Mutating a nanobody against an Acinetobacter acetyltransferase

The target is UDP-4-amino-4,6-dideoxy-N-acetyl-beta-L-altrosamine N-acetyltransferase from Acinetobacter baumannii, possibly one domain of it: MLDQKNAQLRLLGHDDLEMVLQWRNHDDIRKWMDNSDIITLSDHFAWFERNKNRTDRLFYIFEYQQQPQGYISFVMIPNSTAYEWGFYIKPDAEKGMGQLLGNIALNHAFNKLGLEKGFGQVLSFN

The starting binder is a 112-residue nanobody: EVQLVESGGGLVQAGGSLRLSCVASGITISNRTLAWYRQPPGNERDWVATILKSGPVYADSVKGRFTVSRDNAKNTLYLQMNSLEPEDTATYYCWDDRNKIWGQGTLVTVSS

This is the structural model for those sequences.
Amino acid sequence: MLDQKNAQLRLLGHDDLEMVLQWRNHDDIRKWMDNSDIITLSDHFAWFERNKNRTDRLFYIFEYQQQPQGYISFVMIPNSTAYEWGFYIKPDAEKGMGQLLGNIALNHAFNKLGLEKGFGQVLSFN
Amino acid sequence: EVQLVESGGGLVQAGGSLRLSCVASGITISNRTLAWYRQPPGNERDWVATILKSGPVYADSVKGRFTVSRDNAKNTLYLQMNSLEPEDTATYYCWDDRNKIWGQGTLVTVSS
Repeated sequence: MLDQKNAQLRLLGHDDLEMVLQWRNHDDIRKWMDNSDIITLSDHFAWFERNKNRTDRLFYIFEYQQQPQGYISFVMIPNSTAYEWGFYIKPDAEKGMGQLLGNIALNHAFNKLGLEKGFGQVLSFN
Repeated sequence: EVQLVESGGGLVQAGGSLRLSCVASGITISNRTLAWYRQPPGNERDWVATILKSGPVYADSVKGRFTVSRDNAKNTLYLQMNSLEPEDTATYYCWDDRNKIWGQGTLVTVSS
């Protein structure tokens, strides 16, 4: 049984990028993306470097029991408490991880980021 | 205490080569994610390359000309720069992402 007490978000770092890219390029995840092309490691790093210091975009690793299980982004909408969010769970994750991530993401947006109205993207698998 | 010390910068003609070193202390560089950045005069610091456990990743502007490597015995990160262009003129910095530590930088000037 998945327990929300064991779930957390932490900021995306350089050491996570290769792992996240492997998830993103997996057929089961990639086919649901707006851009379904394979992303190269170089492009993935360049993307991170362009965005890591932005205050209107935040990127996280979702962990369960201190093990990475997924990725989530928040994109704040200017002059608003609204935001866009998108996430995906690693391909081999236990059932229910997507719902757990969704629940903690809503709490994080409201309680930590002060955001009230989210527009999600469909990235869930299995 | 973590320290990164860059060296090897200098004046070089366009088309030339230069090898930069970043000597680390307080950390072990084997399998560690480290990066090179550069700051051209009057500009912001730009990403150049990152070396992962799995190998190096390069910015498009330096692919094919620059090579990152490490010498675990000397605890040193290298940046081999070939086919240098005036646009490569910058202060080059080593970065340890885990501790958020910059080196002091080494200046590379590429003359035409």

Numbering is sequential along each chain and follows no antibody scheme. The site is mostly helical, with a polar patch at target H14, D15 and E18 beside hydrophobic L41 and F45. Binder T33, S54 and D97 hydrogen bond to target D15, E18 and H14, respectively. Binder W47, T50, L52 and V57 gather around target F45, and framework Y37 hydrogen bonds to target E49 and K52. All structures and binding outcomes here are computed predictions, not measurements.

The first variant is L52S, at a CDR2 leucine resting against target F45. It is predicted to bind better and becomes the parent. Binder S52 hydrogen bonds to target E18, which also gains contact with binder K53 and a bond to the S54 backbone. Binder T33 now leans on target H14, though hydrogen bonds from binder T33, Y58 and D97 are lost. A small hydroxyl side chain probably lets the loop close around the glutamate.

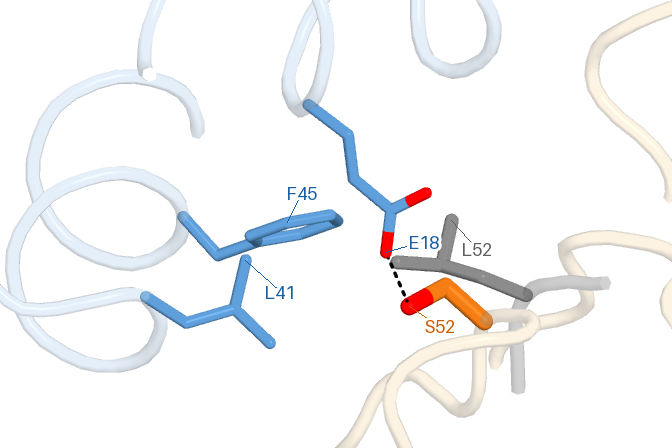
L52S near target E18, L41 and F45, with the old side chain gray, the new one orange and target residues blue. In every panel, a dashed line is a polar contact in that particular model; only those that persist from model to model count as bonds in the text.

T33S+S54T changes the CDR1 threonine touching target H14 and the CDR2 serine that holds target E18 by both backbone and side chain. Predicted binding is far worse, with no reliable placement on the target. This pair alone cannot show which mutation is responsible.

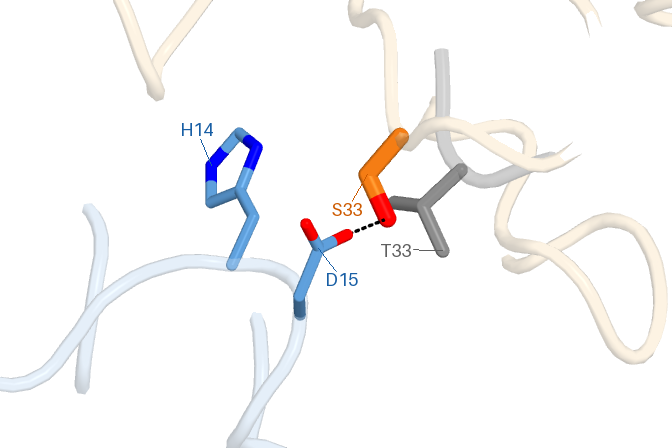
T33S beside target H14 and D15.

S54K+Y58G replaces that same serine and a CDR2 tyrosine that now only grazes target S42. The variant is predicted to bind far worse, and its position is uncertain. Lysine complements the charge of target E18 but may be too long to reproduce serine's close bond, while glycine may loosen the backbone.

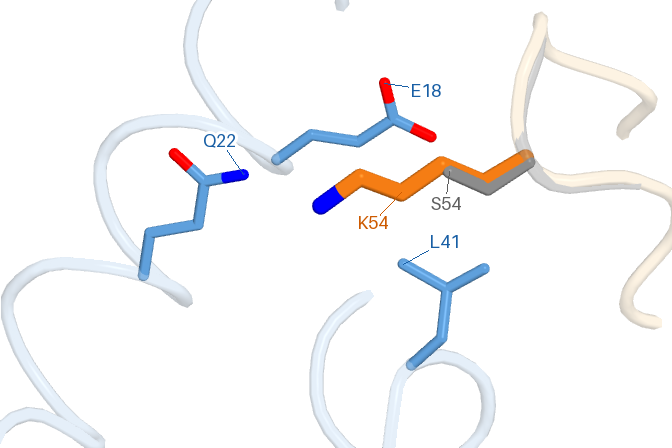
S54K laid onto the parent's pose, with target E18, Q22 and L41.

K53G removes a CDR2 side chain lying against target E18. The model predicts much worse binding and yields no dependable complex. Losing a positive charge near the glutamate could matter, as could the added flexibility.

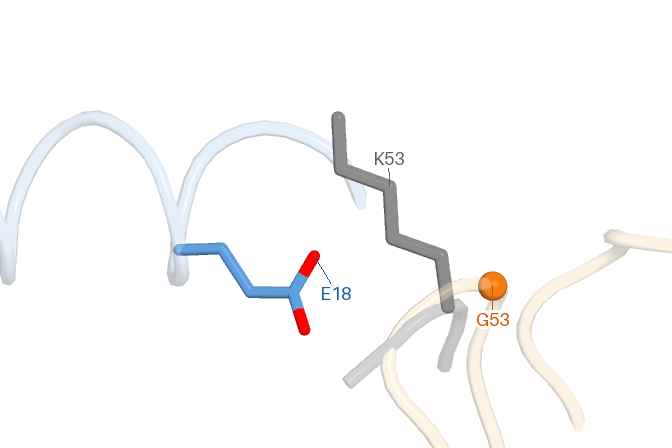
K53G beside target E18.

S54T, now alone, adds a methyl group to the serine bonded to target E18. This is predicted to bind far worse, without a trustworthy pose. The mutation could therefore account for the T33S+S54T result, perhaps because a branched side chain is awkward in this parent's loop.

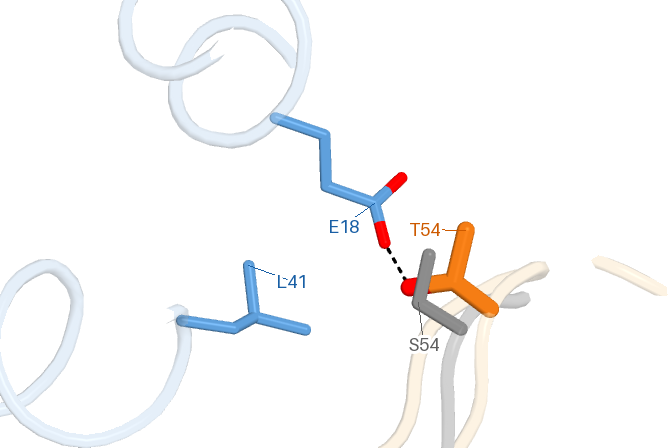
S54T with target E18 and L41.

S52Y+K53R alters the serine that hydrogen bonds to target E18 and the lysine resting on it. Far worse binding is predicted, and no contacts can be assigned with confidence. Arginine keeps the charge, so the bulky tyrosine is the likelier cause, although it is not isolated.

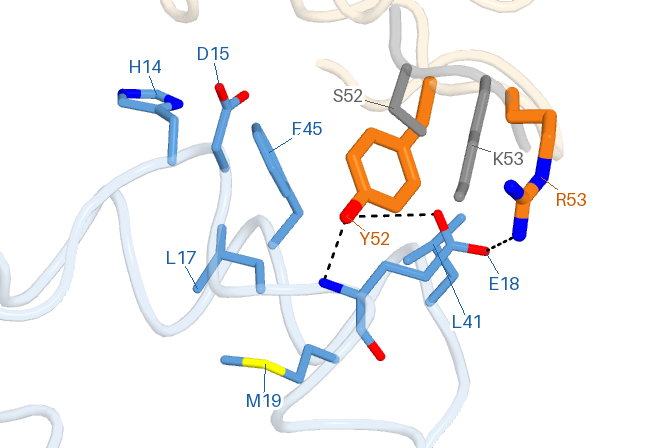
S52Y+K53R among target H14, D15, E18, L41 and F45.

A35P+S52N+V57F changes a CDR1 alanine brushing target H14, the serine bonded to target E18, and a valine seated on target L41, S42 and F45. It is predicted to bind much worse and finds no convincing placement. Both CDR2 replacements are larger and may crowd the interface, but the three effects cannot be separated.

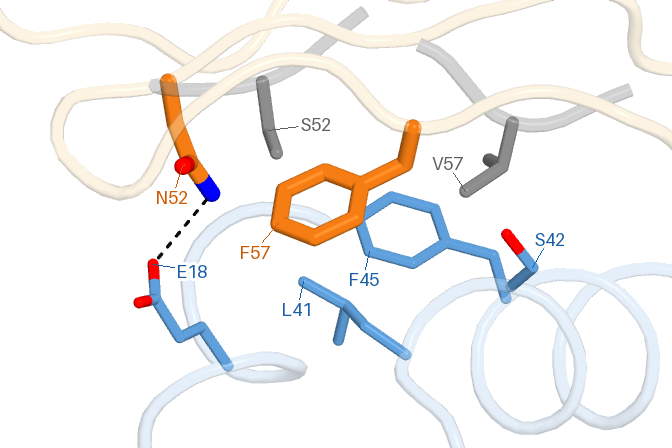
V57F and S52N with target E18, L41, S42 and F45.

S52W+S54I+R98N replaces both serines bonded to target E18, along with a CDR3 arginine that forms a salt bridge with target D15. Modelled binding is far worse, and the geometry is unresolved. Stripping hydroxyls and a positive charge from an acidic patch plausibly leaves its carboxylates short of partners.

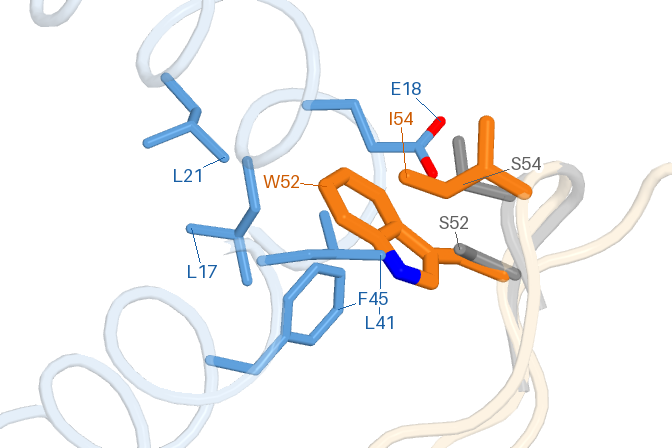
S52W and S54I laid onto the parent's pose, near target L17, E18, L21, L41 and F45.

S52N+Y58R exchanges a serine bonded to target E18 and the tyrosine skimming target S42. The prediction is much worse binding, with no reliable structure to explain it. Asparagine can hydrogen bond, but its longer reach may not suit this spot, and the arginine may also contribute.

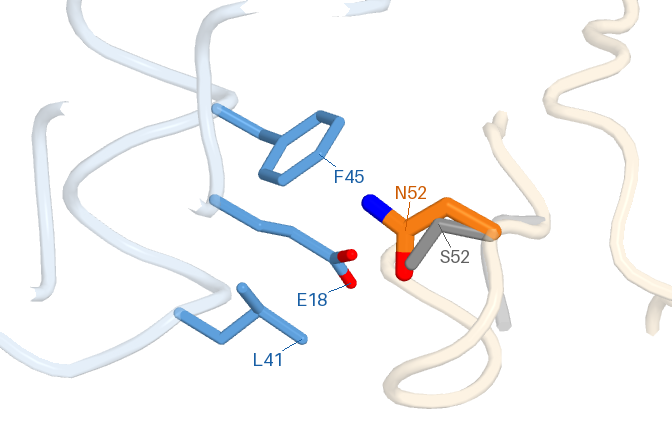
S52N laid onto the parent's pose, with target E18, L41 and F45.

T33S+S54T+Y58P changes residues that respectively touch target H14, bond to E18 and graze S42. Predicted binding is about unchanged, so L52S remains the parent. Binder S33 keeps target H14 and adds hydrogen bonds to D15, while binder T54 retains the bonds to target E18 and nestles against it. Binder S52 gains contact with target F45, and binder K53 loses its packing against target E18.

Threonine at 54 is thus tolerable in some settings. Only Y58P separates this variant from T33S+S54T, and since the proline hardly meets the target, it probably compensates through backbone shape.

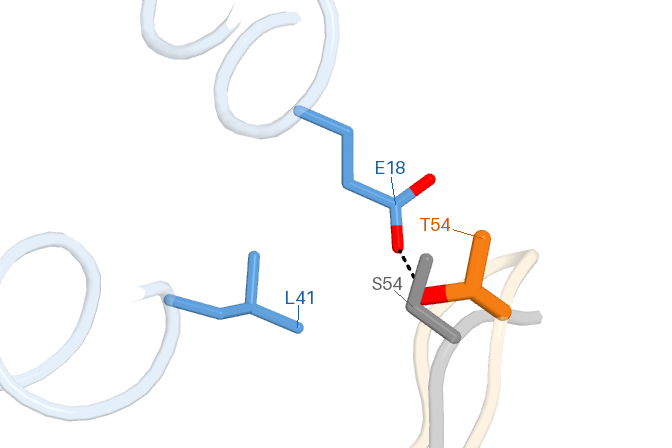
S54T in the triple variant, beside target E18 and L41.

T33S+A35P mutates two CDR1 residues, the threonine against target H14 and the alanine just within reach of it. This variant is predicted to bind far better and is the new parent. Binder P35 and S33 both lie against target H14, and the S33 backbone bonds to target D15. Binder R32 gains a salt bridge to that aspartate, while packing against target E18 shifts from binder K53 to S52.

Proline may fill space beside the histidine and steady CDR1, though neither mutation is tested alone. Both occur earlier in variants predicted to bind far worse, so their companions matter.

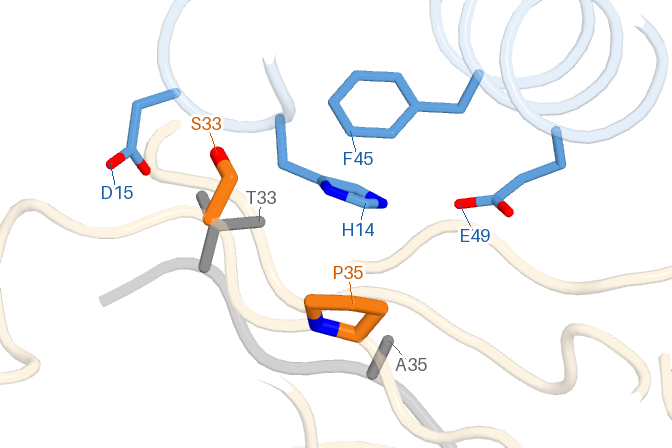
T33S+A35P with target H14, D15, F45 and E49.

S33T+G55A+Y58P restores threonine where serine touches target H14 and D15. It also replaces a CDR2 glycine glancing off target E18 and L41, and the tyrosine near target S42. Better binding is predicted, and all three mutations carry forward. Binder T33 keeps the serine's contacts and also reaches target F45, presumably with its extra methyl. Binder A55 only brushes target L41 and binder P58 has no persistent contact, so any benefit from them may come from stiffening the backbone. No single mutation can be credited.

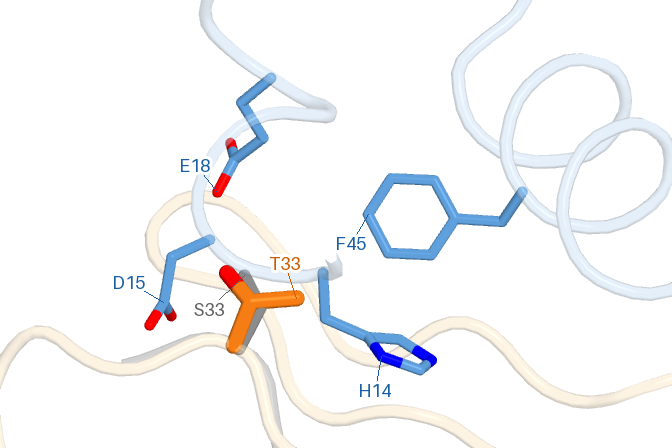
S33T with target H14, D15, E18 and F45.

N31K+T33F+P35A changes an asparagine at the edge of target D15, the threonine contacting target H14, D15 and F45, and the proline against H14. The variant is predicted to bind far worse and has no credible docked arrangement. Phenylalanine may overfill the threonine's space, and removing the proline may give up support for the histidine.

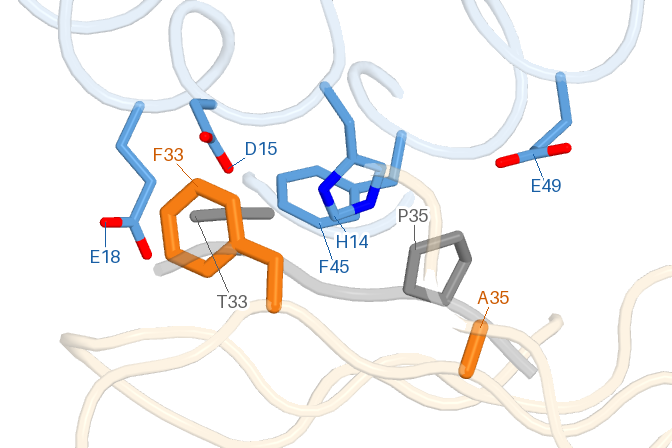
T33F and P35A near target H14, D15, E18, F45 and E49.

S52N+R98D replaces the serine that bonds to target E18 and touches F45, and the arginine paired with target D15. Predicted binding is much worse. Binder N52 still touches target F45 but loses the E18 bond, as do the backbones of binder K53 and S54. Binder D98 sets a negative charge beside target D15. A disrupted loop and charge repulsion probably both contribute.

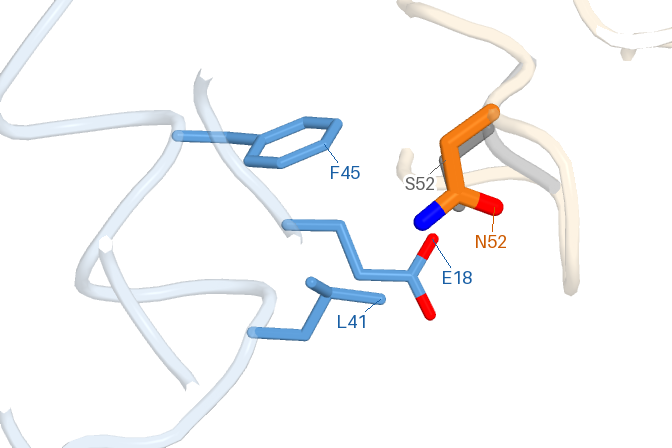
S52N beside target E18, L41 and F45.

R32I+T33S alters the CDR1 arginine salt-bridged to target D15 and the threonine spanning target H14, D15 and F45. It is predicted to bind worse. Binder I32 touches target D15 without pairing with its charge, and binder S33 gains a bond to the target H14 backbone but no longer reaches F45. Binder K53 picks up contacts with target D15, while binder V57 slips off target S42. The gains apparently do not repay the lost salt bridge and packing.

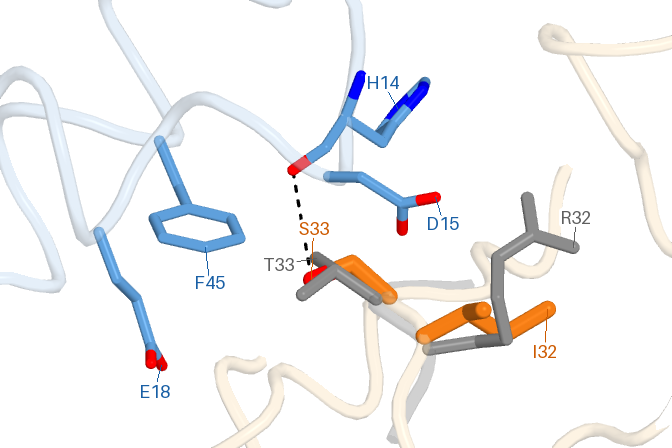
R32I+T33S with target H14, D15, E18 and F45.

T50S+D97R changes a CDR2 threonine lying on target F45 and the CDR3 aspartate that hydrogen bonds to the backbone and side chain of target H14. The model predicts far worse binding. Binder S50 still meets target F45. Binder R97 touches target H14 and F48 but makes none of the aspartate's hydrogen bonds. Their loss is the likelier cause, and new contacts from binder W95 to target H14 and K52 do not compensate.

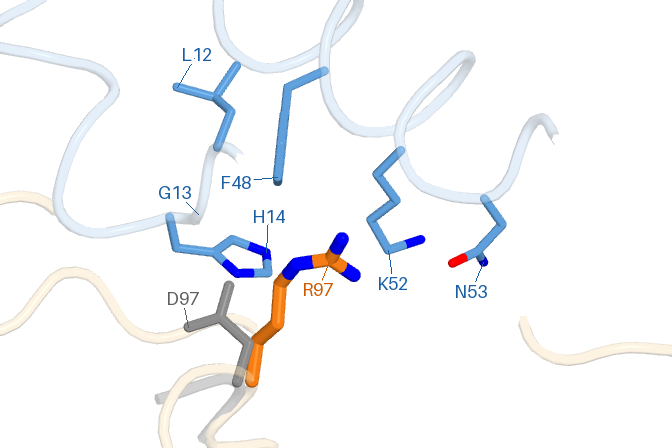
D97R among target G13, H14, F48 and K52.

The best design is A35P+L52S+G55A+Y58P, which has a confidently modelled interface and is predicted to bind far better than the start: EVQLVESGGGLVQAGGSLRLSCVASGITISNRTLPWYRQPPGNERDWVATISKSAPVPADSVKGRFTVSRDNAKNTLYLQMNSLEPEDTATYYCWDDRNKIWGQGTLVTVSS

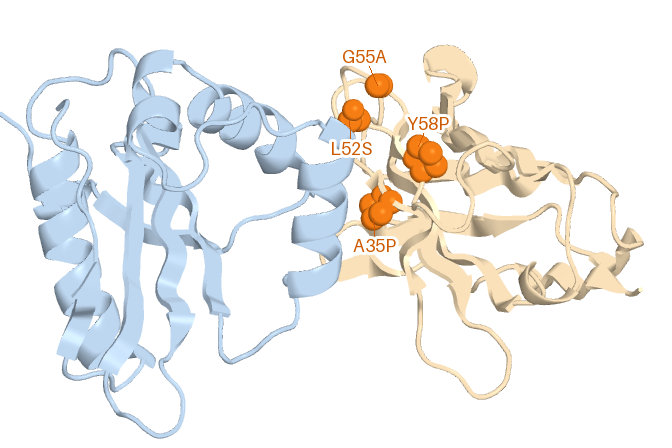
The whole final complex, with the target pale blue, the binder pale orange and side chains that differ from the start as orange spheres.

The predictions favor a binder that gives each polar target residue a closely fitted partner. For target E18, that means small hydroxyl side chains at binder 52 and 54, helped by the backbone of K53 and S54. Target D15 suits the positive charges of binder R32 and R98, and target H14 suits hydrogen bonds from binder D97 with compact T33 and P35 alongside. Binder T33, W47, T50 and V57 cover target F45, while binder Y37 holds target E49 and K52, although W47 and Y37 are never varied.

The predictions disfavor glycine at binder 53 and, unless P58 accompanies it, threonine at 54. Mostly on the evidence of combined mutations, they also argue against bulky residues at 33, 52, 54 and 57, and against removing or reversing the charges at 32, 97 and 98.